# Substitutions in a minibinder against a DUF4019 protein

The surface this binder covers is a sheet with an exposed edge strand, flanked by helices and a proline-containing loop. It belongs to a DUF4019 domain-containing protein from a Gammaproteobacteria bacterium.

Target: MRQRRKLVSRRANRRAVWLVLLISSAACADDSEAVAAARDSVNAWLELIDTSQFSESLGRASPVLQNAITDKSWNQSLRRSRSPLGVVQSRKLLGAKFSEDLPGVPQGDYVIFGFASVFENQDNIIETVTAKKDADGIWRVAGYFIR

Starting minibinder, 94 residues: MRLLFVFFAFFPDEKSLKNYLKSYKEFLLEFEEDSEEFEKEFEKFEEEVIKKFEEIEKKKGKKPKAVFGMALEDDDGDLEYDFEFYTKDGEEEQ

A model of the two together, with the target as the first chain:
């Protein structure tokens, strides 16, 4: 029986490496609370998408998205992009990034979520959902990307 | 057919669209196992999105405010792109 476990030299690397304890996102409680609130809104929105409730998903999106696209066009686009994937089988959060500084976009608070998703007809998909904190303090979806 | 990209976003101008795409690229790179292949596919998708944006702005004299973009790979490995841009309050541009 042969088994290879990584053996690590303990001396030089350990002292140099762990110095980078930067909790810049350090997570002031506001950032963690914002990400949690945004995640709840994104998950509720994705349930509408997953069940083909596309008109409702537009109605729950940020006004900036609602004002940019008609209900008809939204429905057509999502039927073309989502229906061929089939039923979602799993979705796992990969990560989230809070940002106040997305260059070139309206000033505001954003969270970008990445999910590893498996669909009936295609696996290895990454869904990226961008949430925006709207003027009323409510987080709503403002972007959706699939890769 | 395989879905490569679907993109929904709003933006005030071309620079903003480019910045959104760059932000998504940088975010996704953290999760891609084959970053070289991903970058090639994303850069091509980005080029086609921007090219179409510029065509619409030039032809219509309007600035698109939102986009739906899709890229598909057929069984031969050829890429197909489909973009719909919206200029104001949901007005569709082809």
């Amino acid at each position: 029986m042969r088994q290879r476990r990584k053996l690590v030299s303990r001396r030089a690397n350990r002292r140099a490496v762990w110095l980078v304890l930067l909790i810049s996102s350090a997570a002031c409680a506001d950032d963690s609370e914002a990400v949690a609130a945004a995640r709840d809104s994104v998950n509720a929105w994705l349930e509408l998408i997953d069940t083909s409730q596309f008109s409702e998903s537009l109605g729950r999106a940020s006004p900036v998205l609602q004002n940019a696209i008609t209900d008809k066009s939204w429905n057509q686009s999502l039927r073309r992009s989502r229906s061929p994937l089939g039923v979602v089988q799993s979705r796992k959060l990969l990560g989230a990034k809070f940002s106040e500084d997305l260059p070139g976009v309206p000033q505001g608070d954003y969270v970008i979520f990445g999910f590893a998703s498996v669909f009936e007809n295609q696996d290895n998909i990454i869904e990226t959902v961008t949430a925006k904190k709207d003027a009323d303090g409510i987080w709503r979806v403002a972007g959706y990307f699939i890769r | 057919m395989r879905l490569l990209f679907v993109f929904f976003a709003f933006f005030p101008d071309e620079k903003s669209l480019k910045n959104y795409l760059k932000s998504y690229k940088e975010f996704l790179l953290e999760f891609e196992e084959d970053s070289e292949e991903f970058e090639k596919e994303f850069e091509k998708f980005e080029e086609e999105v921007i090219k179409k944006f510029e065509e619409i702005e030039k032809k219509k004299g309007k600035k698109p405010k939102a986009v739906f973009g899709m890229a598909l790979e057929d069984d031969d490995g050829d890429l197909e792109y489909d973009f719909e841009f919206y200029t104001k309050d949901g007005e569709e541009e082809q």

Every structure and outcome here is computed, with nothing measured at the bench. Each candidate is compared with its parent, the best design so far.

## P12E

What happens when a loop proline becomes glutamate? P12E outperforms the start in silico and becomes the parent. Proline only grazes target G104, and glutamate finds no lasting partner. The benefit may be indirect: binder S23 gains a hydrogen bond to the target's P103 backbone, while binder S16 loses one to G104.

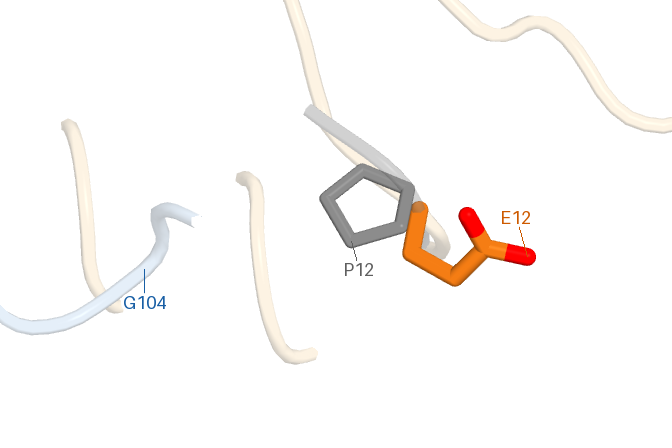
P12E near target G104, with the old side chain gray, the new orange and target residues blue. The close-ups each come from a single predicted structure, whose polar contacts are dashed; some don't hold up in repeat predictions, and the text doesn't count them.

## Y24W+E84L

Do these two polar groups matter? Y24W+E84L comes out about level, so the parent stays. Tryptophan still meets target T128 and F145 but drops the hydrogen bond to T130, and leucine forfeits a salt bridge to target R80. Neither link seems essential, though a new hydrogen bond from binder E92 to target S73 may compensate.

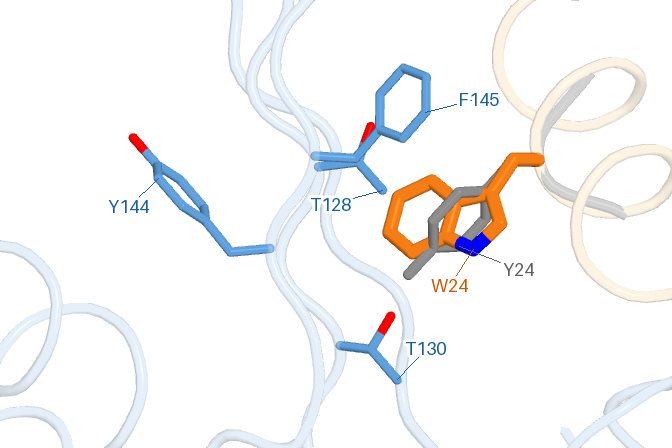
Y24W beside target T128, T130 and F145.

## L4M+K88I

How does L4M+K88I fare? The calculation disfavors it, and it is dropped. Methionine in the first strand reaches target R11, while loop position 88 still only brushes target N67. These contacts do not explain the decline.

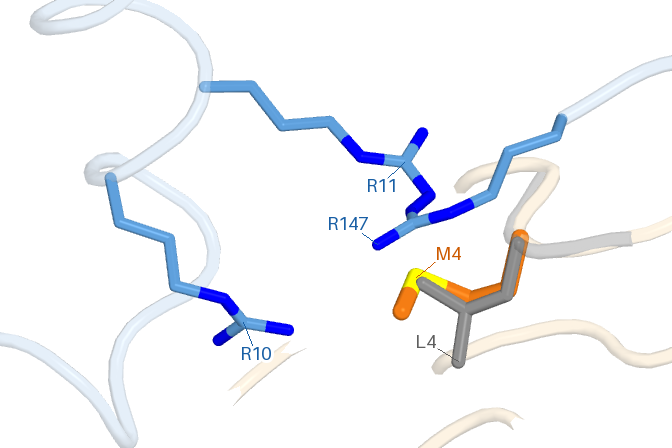
L4M with target R10, R11 and R147.

## F8I+Y24L

Can aliphatic side chains replace two interface rings? F8I+Y24L is favored and carried forward. Strand position 8 keeps its backbone bond to target Y144 and its contact with W74, trading L65, A68 and I69 for packing against L78 and Y144. Helix position 24 still meets target T128 and F145, and binder Y20 takes over the bond to T130. Isoleucine suits strands, but either substitution could be responsible.

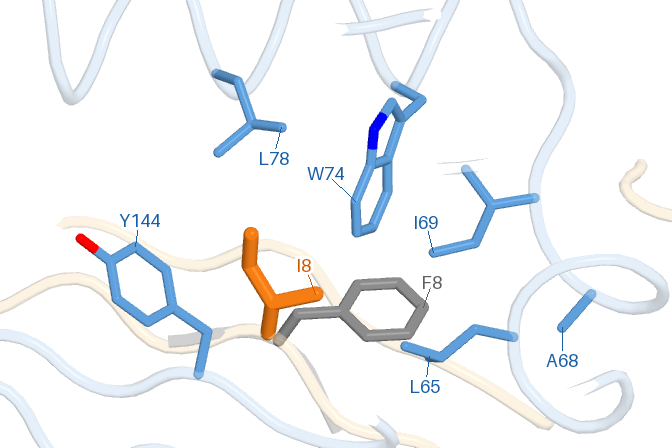
F8I among target L65, A68, I69, W74, L78 and Y144.

## F7L+F68Y+K88D

What comes of altering two strands and a loop? F7L+F68Y+K88D outperforms the parent computationally and replaces it. Leucine preserves contact with target F145, tyrosine adds a hydrogen bond to the target's S77 backbone, and position 88 stays unengaged. That bond is a plausible contributor, though not isolated, and the gain comes despite binder E84 losing its bridge to target R80.

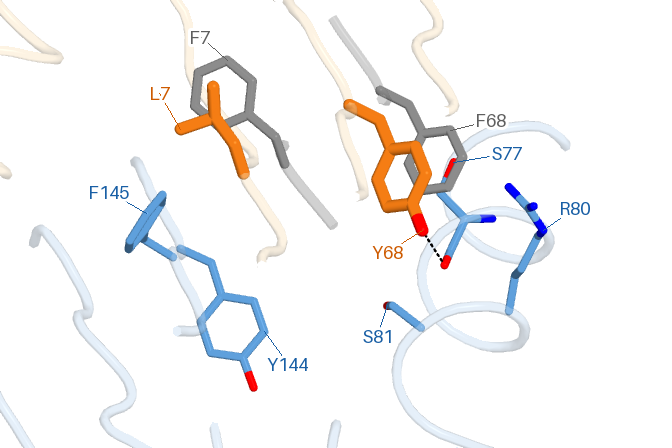
F68Y and F7L with target S77, S81 and F145.

## Y20M+F27T

Can the first helix spare two aromatics? Y20M+F27T underperforms badly in silico and is discarded. Binder F27 covers target K97, I112, F113, G114 and T128, a patch that small, polar threonine leaves behind. Methionine loses tyrosine's hydrogen bond to target T130 and its close fit against G104 and V105. The binder shifts, perhaps from both losses.

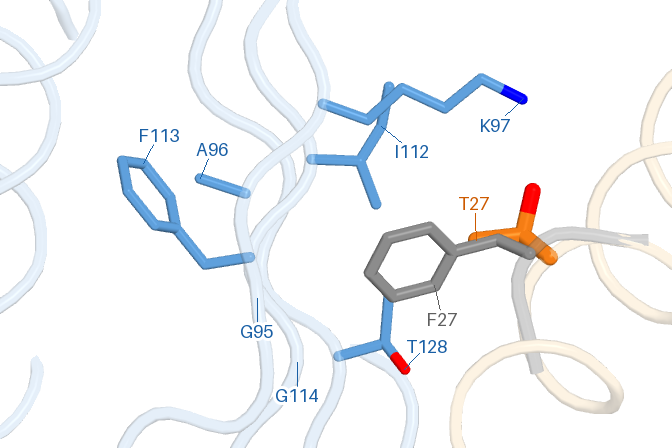
F27T opposite target K97, I112, F113, G114 and T128.

## L3I+F11V

Do exchanges among hydrophobic residues register? The calculation favors L3I+F11V, making it the parent. Strand position 3 keeps target L85 and its backbone bond to Q122, exchanging I146 for S81 and P84, possibly a better fit to that helix. Loop position 11 has no stable contact either way. Binder E12 now meets target P106, and E84 regains its salt bridge.

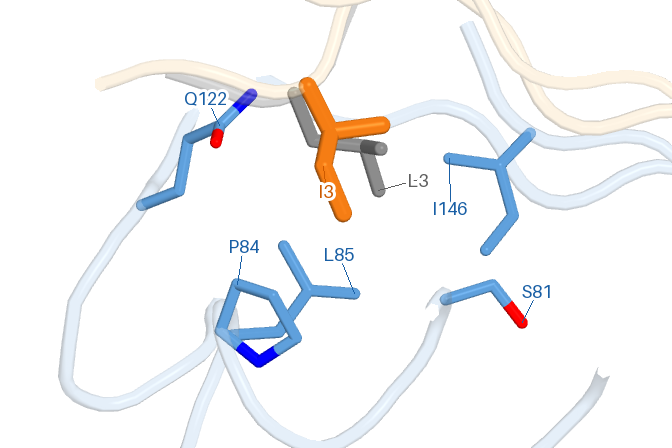
L3I beside target S81, P84, L85 and Q122.

## F5L+F31G+E84R

What follows from removing two rings and reversing a charge? F5L+F31G+E84R is strongly disfavored and set aside. Leucine retains target F145 and R147, but glycine gives up target L19 and L94 and may loosen its own helix. Arginine puts a positive charge beside target R80, where a salt bridge stood. The binder moves, and no single cause can be separated.

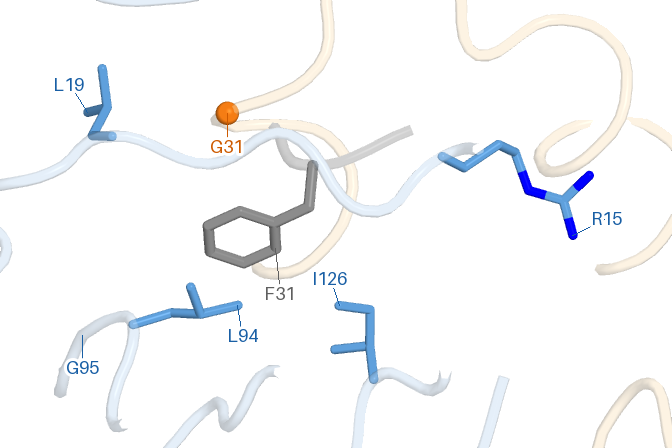
F31G near target L19 and L94.

## A66M

Does a longer side chain on the second strand change anything? A66M makes little computed difference and is not kept. Alanine touches target I69, whereas methionine also reaches L65, A68 and W74. Extra hydrophobic contact here brings no evident reward.

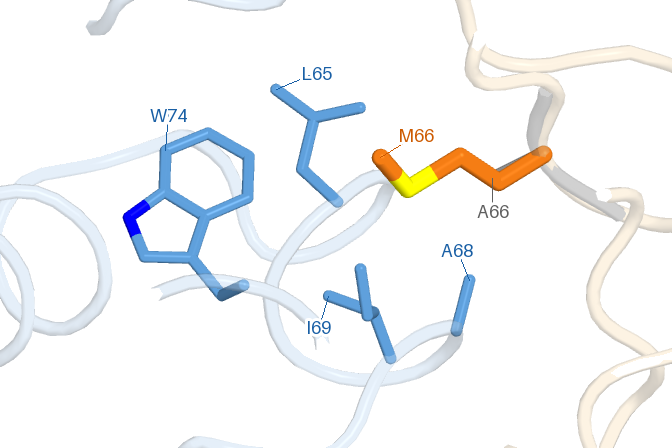
A66M among target L65, A68, I69 and W74.

## R2E+L7T

How does the first strand take an acid and a hydroxyl? R2E+L7T underperforms by a wide margin in silico, leaving the parent in place. Position 2 still touches target Q122, and position 7 target F145, but binder I8 and F10 lose some packing. Threonine may suit the aromatic neighbor poorly, or the charge reversal may hurt.

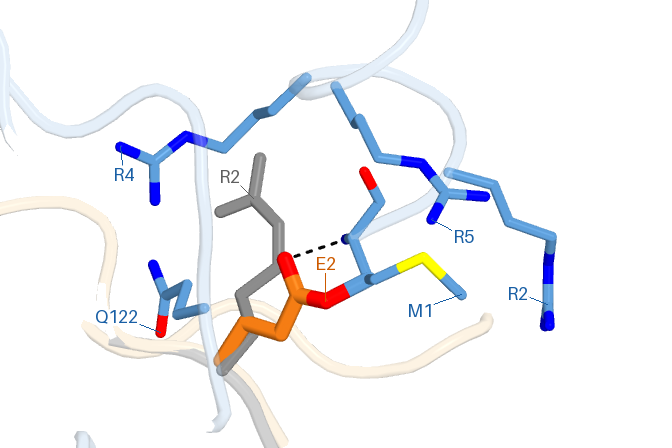
Binder R2E with target M1, R2, R4, R5 and Q122.

## N19K+S23F+M70L

Where does N19K+S23F+M70L land? It roughly ties with the parent, which stays. Lysine keeps asparagine's contact with target P103. Phenylalanine exchanges serine's hydrogen bond for packing against target K97, L102, P103 and I112, while leucine at 70 draws back from target R80.

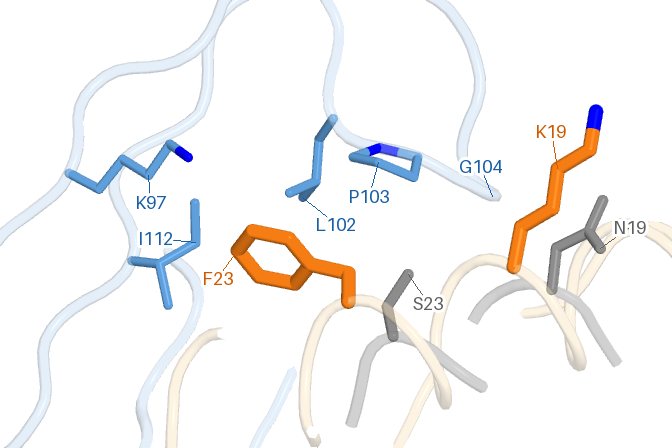
S23F and N19K with target K97, L102, P103 and I112.

## S16G+L28V

What if two helix side chains shrink? The calculation heavily disfavors S16G+L28V, and it goes no further. Position 16 lets go of target G104, position 28 releases target I126 and F145, and the binder repositions. Both replacements are also poorer helix formers, which may compound the lost packing.

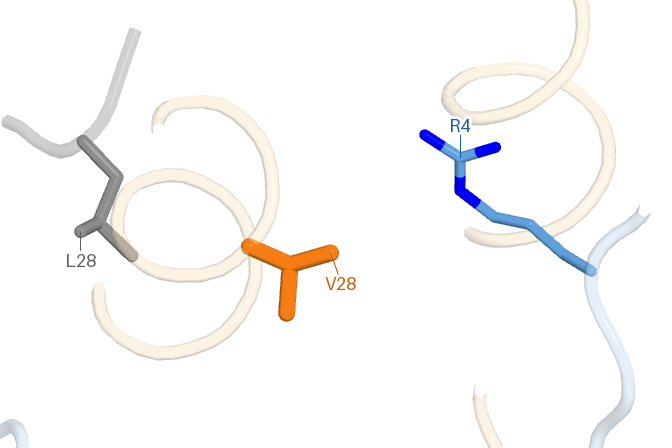
L28V with target R4.

## N19K+S23F

How does this pair behave with binder M70 intact? N19K+S23F is again neutral and is not adopted. Both residues make the same contacts as in the triple substitution, suggesting that M70L hides no benefit.

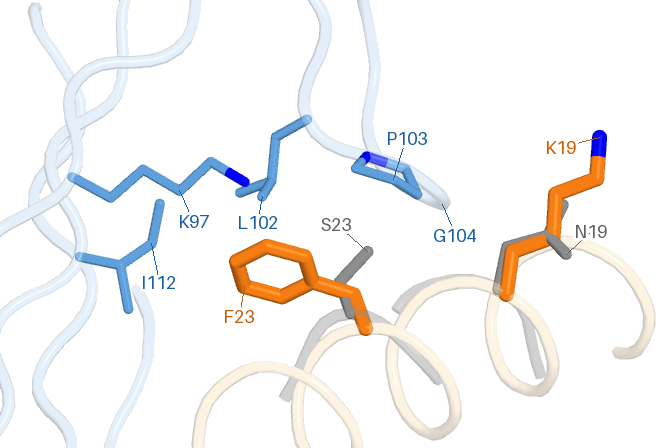
S23F and N19K beside target K97, P103, G104 and I112.

## S23F

And the phenylalanine alone? S23F is neither favored nor disfavored, so the parent stands. The ring again lies against target K97, L102, P103 and I112. Losses may offset this: serine's hydrogen bond disappears, binder Y20 leaves target G104, and binder F27 leaves target K97.

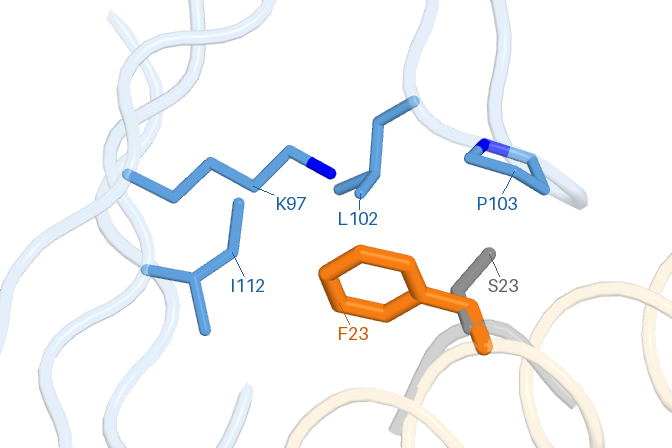
S23F with target K97, L102, P103 and I112.

## Y20M+E33Q

What does methionine at 20 do when binder F27 remains? Y20M+E33Q underperforms in silico and is rejected. Tyrosine's contacts with target G104, V105 and T130 vanish, as does the loop glutamate's hydrogen bond to the target's R10 backbone. Both candidates carrying Y20M decline, which implicates the tyrosine, although it is never changed alone.

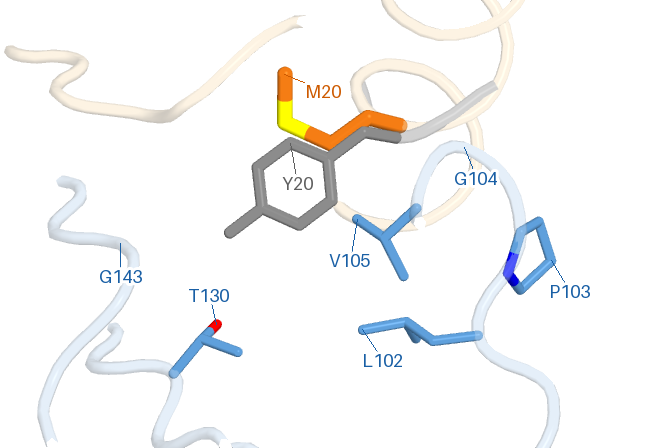
Y20M near target G104, V105 and T130.

## The resulting design

The best design is the L3I+F11V candidate, which inherits P12E, F8I+Y24L and F7L+F68Y+K88D. It far outperforms the start in silico, with a confidently predicted interface.

Final sequence: MRILFVLIAFVEDEKSLKNYLKSLKEFLLEFEEDSEEFEKEFEKFEEEVIKKFEEIEKKKGKKPKAVYGMALEDDDGDLEYDFEFYTDDGEEEQ

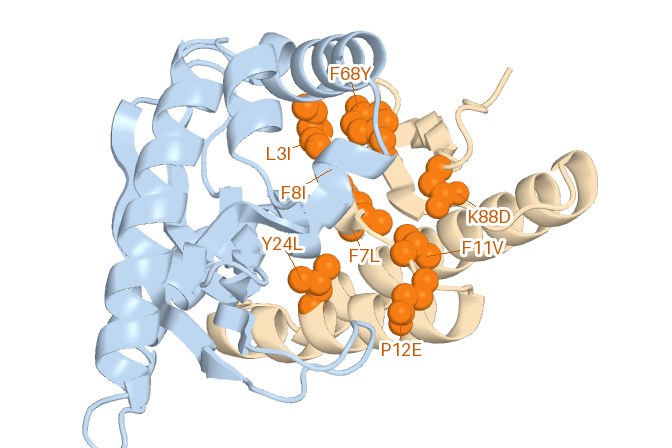
The final complex, target pale blue and binder pale orange, with side chains that differ from the start as orange spheres.

## What this target wants

The predictions favor a binder strand that pairs with the backbone of target Y144 and I146 through positions 8 and 6. It carries hydrophobic side chains, with aliphatics serving well at 3, 7 and 8. Along the binder's first helix, favored designs keep tyrosine at 20 for target T130 and the nearby loop, phenylalanine at 27 and 31, and leucine at 24 and 28 around target F145. They also offer Y68 to the target's S77 backbone and acids to target R80 and R147, although the salt bridge from position 84 appears dispensable.

Extra bulk at binder positions 23 and 66 earns no predicted gain. Judging from combined substitutions, the changes to avoid are trimming the helix's contact residues, putting a polar side chain at 7, and facing target R80 with another positive charge.